Side-chain requirements of a minibinder against a bacterial DUF1499 protein

The target was a bacterial DUF1499 domain-containing protein.

Target sequence: MEFPVPQFKKFSQHLIEIAKKFSLNPEKLRIEFYAPNTQAILIERNEDVDFKIHINLQENRIISVQRLSKNGNDTTDRLKEKYRRFMK

Starting minibinder sequence: NAEQRIELAIYVLLLDMLRNIFNNHRLSRRDLEHALEFGRYLVDEMRSLLRKVEASVESEEDRRLIRRIRRGIRSAQEFIRDVEEKLRRMQ

Co-folded model of the target and the binder:
């Protein structure tokens, strides 16, 4: 894995904007993948399920949220509603 | 306040990413030079945040945030020192 960030300042600013705009809990976030000016993939850890969040960095938008199940489906449905309005 | 806590948490997240890369991958001289630049950027941003919070301390929550920012700055400075030492050894 190569050291990836030629525009680290822009990445920092994008993450702050995204965390504020989408009400993400940054204390629960991990960065799984980052491609400058292209996309980022974040993992948000929650009690019963983790969410894999795909972000378009050119449009500053969440492209999709994918469930990474740890437990049953019931908790997942409540957490999906949290992100539904951002998944257009 | 809440925005300042979000900013700090993002800086800490980015520092954790940098430290993970530094610890778990073989990095070229160029990669290490970039890591220094990024570590120094994080120190600068957290110092700026610290000044803003210190200028308007009103609560125990603000004092806790100041302590967290100072810990973040120390962590970033330790990272910078580790990278500098590795660069020195690559002669």
């Amino acid at each position: 894995m190569e050291f990836p960030v030629p525009q680290f300042k822009k990445f920092s600013q994008h993450l702050i904007e995204i965390a504020k705009k989408f009400s993400l809990n940054p204390e629960k976030l991990r960065i799984e993948f980052y491609a400058p000016n292209t996309q980022a993939i974040l993992i948000e850890r929650n009690e019963d399920v983790d969410f894999k969040i795909h972000i378009n960095l050119q449009e500053n938008r969440i492209i999709s949220v994918q469930r990474l199940s740890k437990n049953g489906n019931d908790t997942t449905d409540r957490l999906k509603e949290k992100y539904r309005r951002f998944m257009k | 306040n809440a925005e300042q806590r979000i900013e700090l948490a993002i800086y800490v997240l980015l520092l954790d990413m940098l430290r993970n890369i530094f610890n778990n991958h073989r990095l070229s001289r160029r990669d290490l030079e970039h890591a220094l630049e990024f570590g120094r950027y994080l120190v600068d941003e957290m110092r700026s945040l610290l000044r803003k919070v210190e200028a308007s301390v009103e609560s125990e929550e603000d004092r806790r945030l100041i302590r967290r920012i100072r810990r973040g700055i120390r962590s970033a400075q330790e990272f910078i020192r580790d990278v500098e030492e590795k660069l020195r050894r690559m002669q």

All structures and binding effects described here are computed estimates that would have to be confirmed by experiment.

The first round applied L13F+I21T to the starting design, the initial baseline, and gave a much poorer predicted binder. In binder helix 1, L13 had rested against target strand residues L29, R30 and I31, and I21 against target F3. The variant could not be placed reliably on the target, so it was unclear whether the bulky ring or the small polar threonine was responsible.

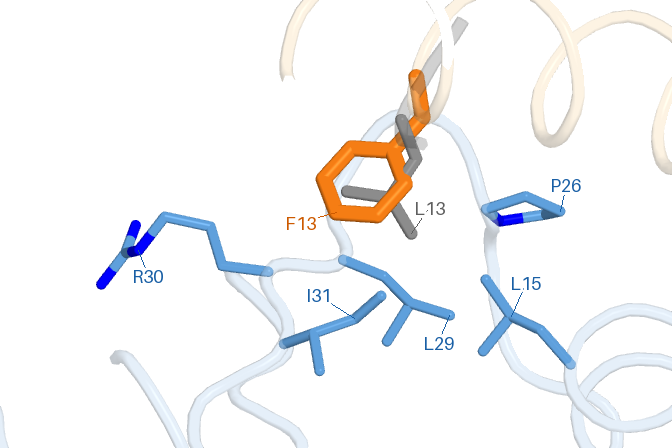
L13F near target L29, R30 and I31, with the old side chain in gray, the new one in orange and target residues in blue. The close-ups each come from a single predicted structure, whose polar contacts are dashed; the discussion ignores those that don't recur across predictions.

In round 2, I10V+I21K produced a better predicted binder. Valine, one carbon smaller than isoleucine, kept the contacts with target L15, I16 and P26, while K21 retained target F3 and also reached M1. Lysine can pack through its long aliphatic stem while leaving its charge exposed, which may suit this terminal loop. Neither substitution was tested alone, and both entered the baseline.

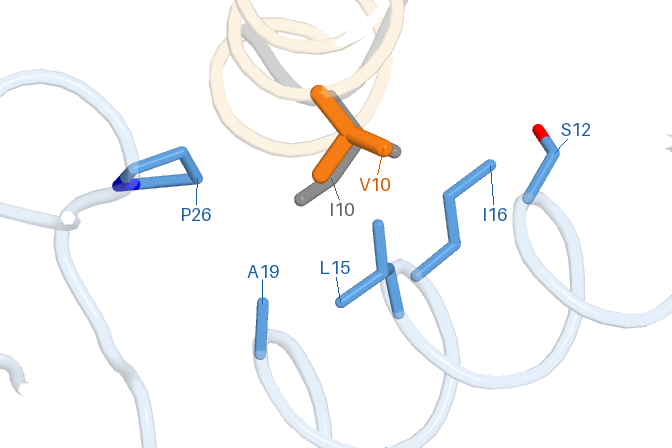
I10V among target L15, I16 and P26.

Round 3 introduced V10I+D31E, and the result was a poorer predicted binder. The restored isoleucine met the same three target residues as valine. In binder helix 2, D31 had only grazed target M1, E2 and F3, and glutamate found no stable partner. A preference for valine would fit this round and the previous one, although D31E may have contributed.

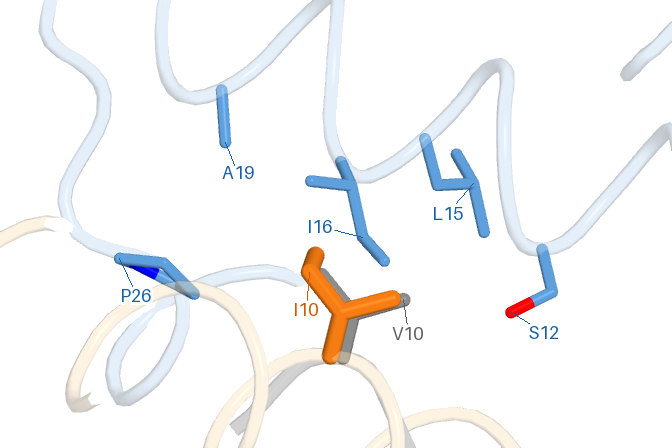
V10I beside target L15, I16 and P26.

L18M+R68F, in round 4, made a far poorer predicted binder. L18 in binder helix 1 had touched both target F3 and F8, but methionine kept only F3. In helix 3, phenylalanine gave up the marginal contact between R68 and target E27. Binder F38 and L42 also lost packing, and the salt bridge from binder E7 to target K20 broke, suggesting a disturbance across the interface.

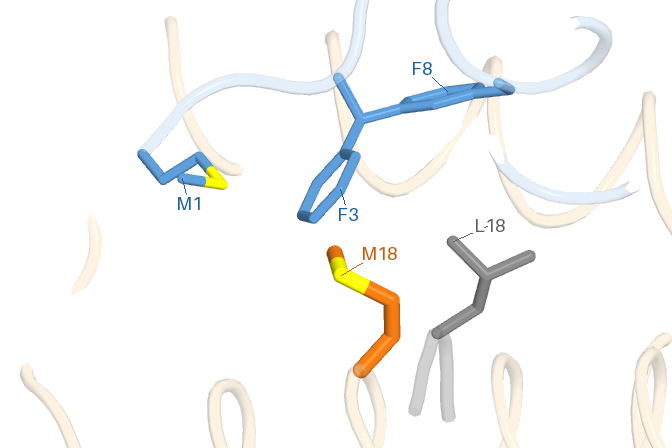
L18M next to target M1, F3 and F8.

With L42P alone, round 5 yielded a poorer predicted binder. L42 in binder helix 2 had leaned on target F8, whereas proline made no lasting target contact. Proline also lacks the amide hydrogen needed for helical hydrogen bonding, so lost packing and backbone strain probably outweighed the contacts gained along helix 1.

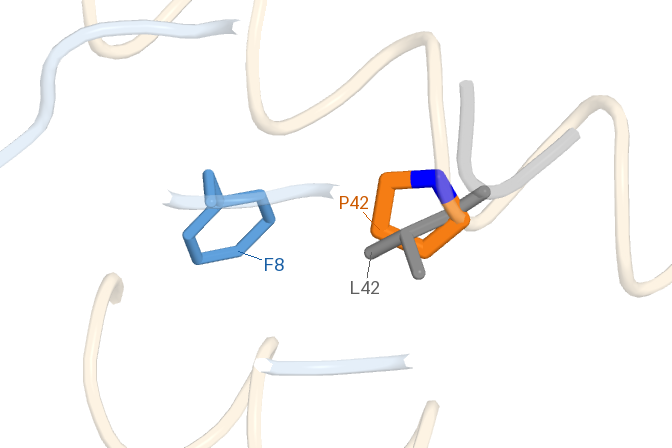
L42P near target F8.

Round 6 combined M17W+L18A and gave a comparable predicted binder, so the baseline was retained. Tryptophan kept the contact of binder M17 with target F11 and added I31, while alanine kept target F3 but lost F8. Binder L14 and L42 also left F8, and binder K21 gained a salt bridge to target E2. The gains and losses may have offset one another.

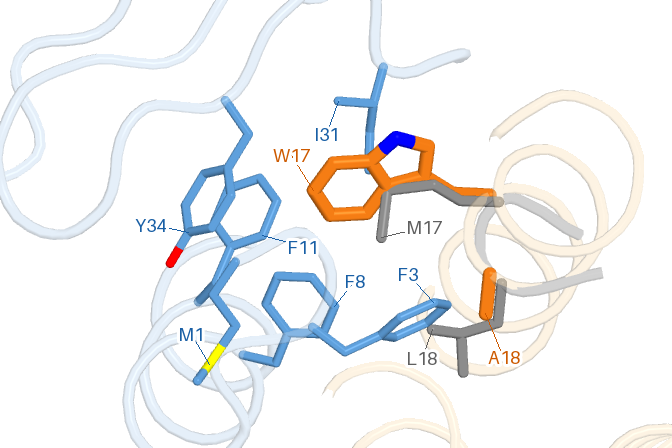
M17W+L18A with target F3, F8, F11 and I31.

In round 7, V10L+D31E led to a much poorer predicted binder, with no dependable model of the complex. This variant differed from that of round 3 only in having leucine rather than isoleucine at position 10. Its larger decline suggested that the site formed by target L15, I16 and P26 was sensitive to branching as well as size.

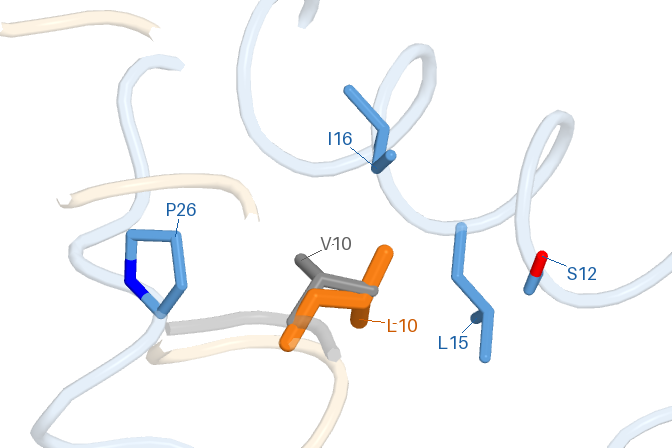
V10L among target L15, I16 and P26.

The L13M+L18E variant of round 8 was a far poorer predicted binder. The binder leucines had covered target L29 and I31, and F3 and F8, respectively, but the bound arrangement of the variant was too uncertain to assign new contacts. Burying a carboxylate against two phenylalanines was plausibly costly, though the flexible methionine could have shared the blame.

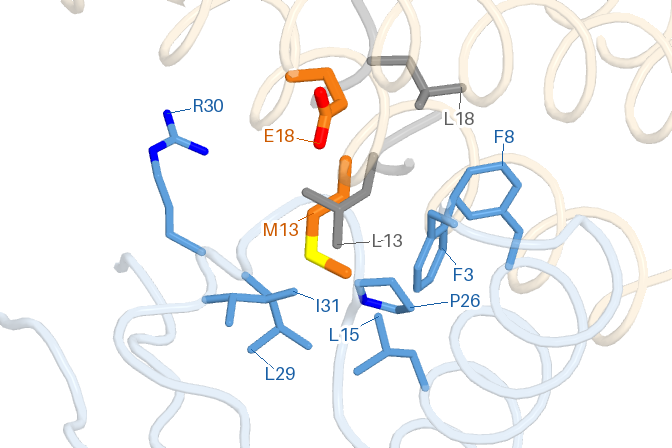
L13M+L18E with target F3, F8, L29 and I31.

Round 9 tested E7A+A9F in helix 1, which gave a markedly poorer predicted binder. Binder E7 had lain against target I16 and formed a salt bridge with K20; alanine lost the charge pair and scarcely reached I16. F9 kept the contact with target P26 and added E27. Either the missing salt bridge or crowding by the ring could account for the decline.

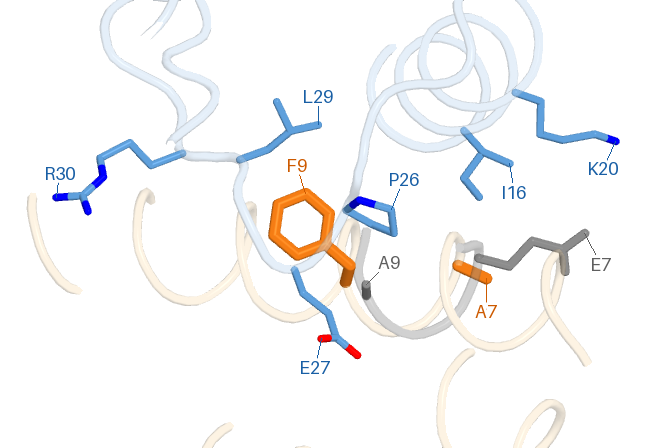
E7A+A9F alongside target I16, K20, P26 and E27.

I6A+K21I followed in round 10 and made a much poorer predicted binder. Position 21 still touched target M1 and F3, but position 6 exchanged target K20 for P26. Binder E3 lost its packing against K20, and E7 lost both target I16 and its salt bridge. The start of helix 1 therefore seemed to have loosened, although the substitutions were not separated.

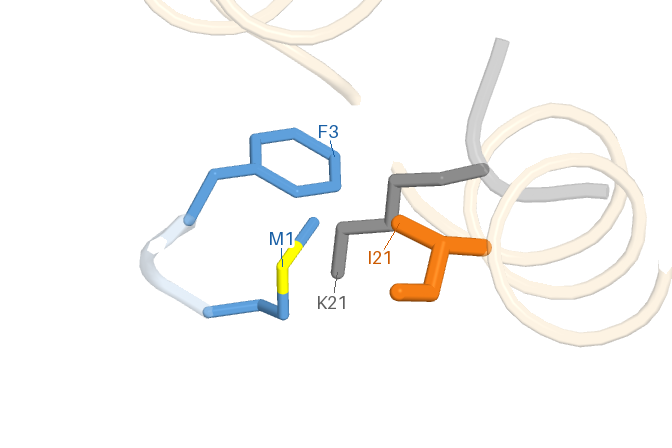
K21I beside target M1 and F3.

In round 11, V10T+L14P gave a far poorer predicted binder that could not be positioned with confidence. Binder L14 had sat centrally among target F8, F11, S12 and L15. Proline there probably distorted helix 1, while threonine would have brought a hydroxyl into the nonpolar site occupied by V10.

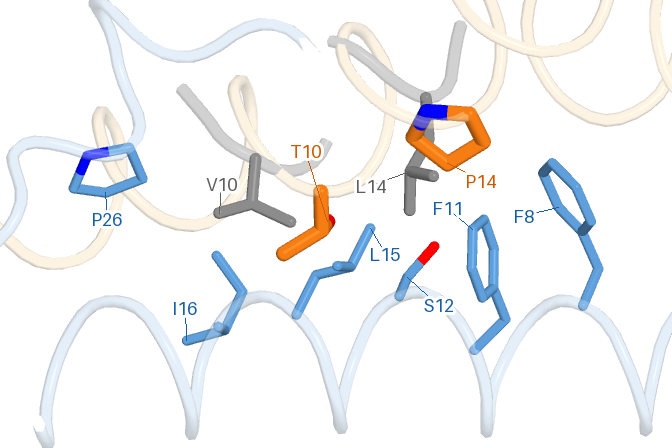
V10T+L14P with target F8, F11, S12, L15, I16 and P26.

The single substitution F38N, in round 12, created a better predicted binder and was carried forward. F38 in binder helix 2 had packed against target F3 and F8. Asparagine stayed against F8 and formed a hydrogen bond to the backbone of F3, and binder D31 gained another to the backbone of target E2. Loops often leave backbone groups unpaired, which may explain why a short amide was preferred to an aromatic ring.

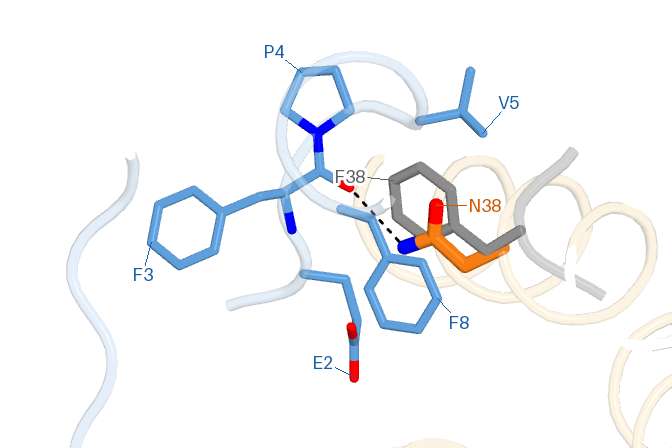
F38N near target E2, F3, P4, V5 and F8.

Round 13 added E3S+A9G, and this better predicted binder became the baseline. Serine replaced the salt bridge and packing of binder E3 with a hydrogen bond to the same target residue, K20. Glycine only brushed target P26, where alanine had packed, and binder I6 gained target A19. Smaller side chains may have let helix 1 settle more favorably, but neither substitution could be credited alone.

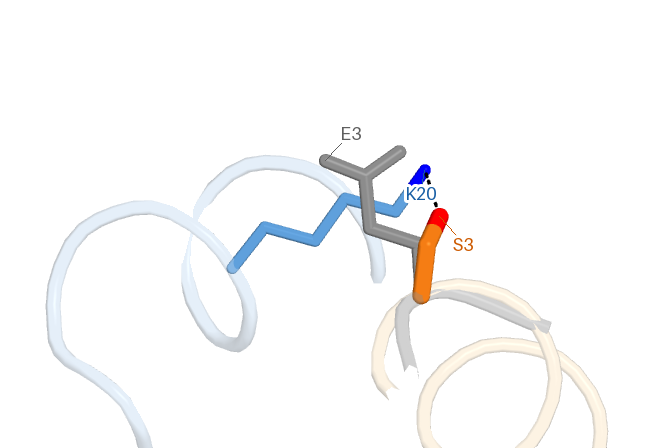
E3S next to target K20.

N38Q+Y41L, in round 14, resulted in a poorer predicted binder. The longer glutamine traded the hydrogen bond to the target F3 backbone for bonds to E2 and the V5 backbone. Leucine preserved the contacts of binder Y41 with target F8 and K9 but lost its packing and hydrogen bond to S12. The placement of hydrogen bonds may thus have mattered more than their mere presence.

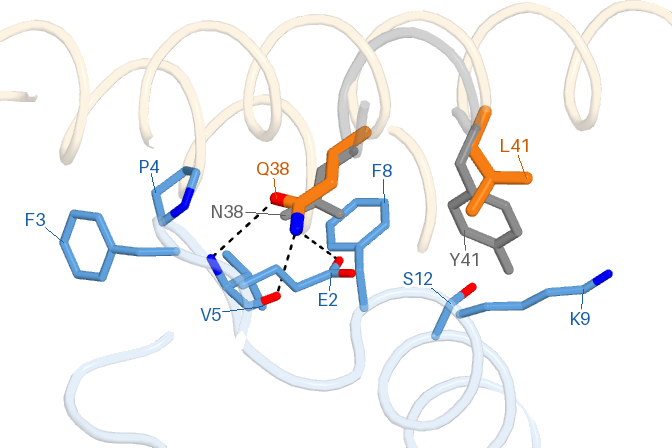
N38Q+Y41L with target E2, F3, V5, F8, K9 and S12.

In round 15, G9S by itself made a much poorer predicted binder. Serine packed against target P26, which glycine had hardly touched, and no other contacts changed. The contacts did not explain so large an effect, although a hydroxyl confined against proline could be unfavorable.

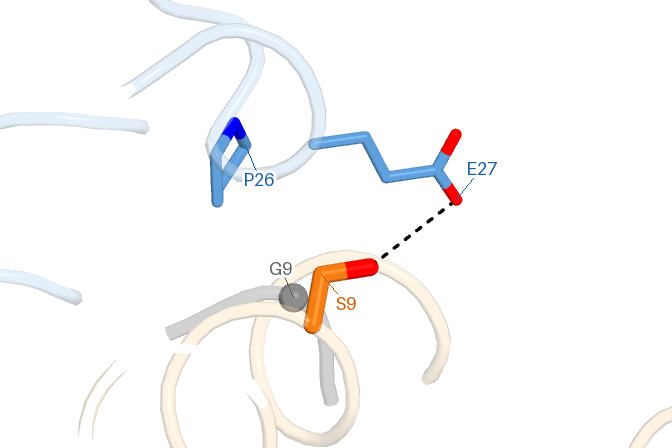
G9S beside target P26 and E27.

Round 16 paired I6G+L14I, giving a far poorer predicted binder. Isoleucine kept the target partners of binder L14, whereas glycine abandoned target A19 and K20, and the neighboring salt bridge from binder E7 disappeared. This echoed round 10 and pointed to a need for bulk at position 6, though altered branching at position 14 could also have counted.

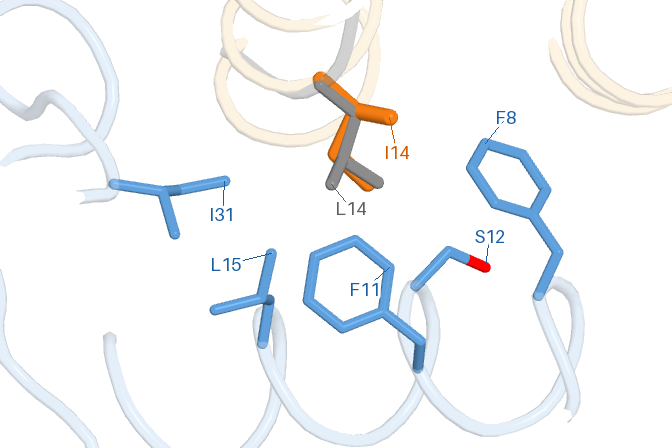
L14I among target F8, F11, S12 and L15.

With L13I, round 17 returned a poorer predicted binder. Leucine had spanned target L29, R30 and I31, but isoleucine reached only L29, and binder V10 lost target P26. Since the two side chains are isomers, shape was the likely cause, with leucine's more distant branch extending better along the strand.

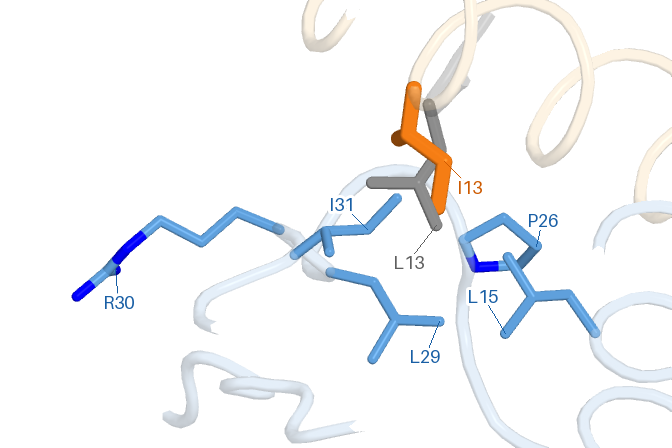
L13I near target P26, L29, R30 and I31.

The best design was that of round 13, which carried E3S+A9G+I10V+I21K+F38N. It was a far better predicted binder than the starting design, and its interface was modelled with confidence.

Final sequence: NASQRIELGVYVLLLDMLRNKFNNHRLSRRDLEHALENGRYLVDEMRSLLRKVEASVESEEDRRLIRRIRRGIRSAQEFIRDVEEKLRRMQ

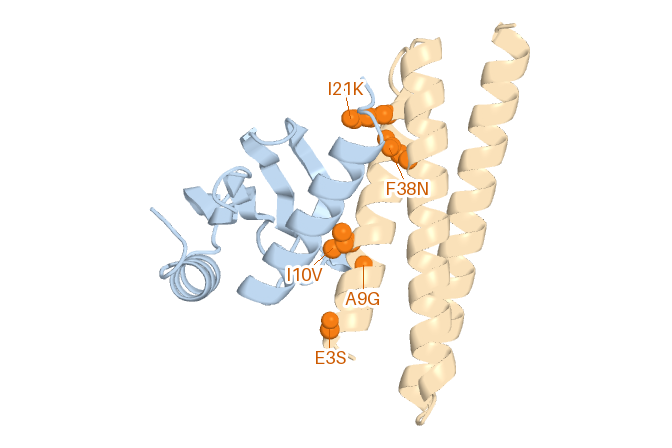
The final complex, with the target in pale blue, the binder in pale orange and side chains that differ from the start as orange spheres.

Overall, the predictions favored a hydrophobic face on binder helix 1 with particular shapes: valine at 10 against target L15, I16 and P26, leucine at 13 along the strand, and L14, M17 and L18 around target F8 and F11. Near target K20 they favored a substantial nonpolar residue at binder position 6 and glutamate at 7, together with the small S3 and G9. The target's N-terminal loop was best met by polar side chains that bonded to its backbone, namely binder K21, D31 and N38. Binder Y41 and L42 covered target F8, with the tyrosine also bonding to S12.

Single substitutions argued against serine at binder position 9, isoleucine at 13 and proline at 42. Less directly, paired substitutions argued against enlarging position 10, shortening position 6, or placing proline at 14 or a charge at 18. Every modelled complex that lost the salt bridge between binder E7 and target K20 belonged to a much poorer predicted binder, so the predictions also favored keeping that pair intact.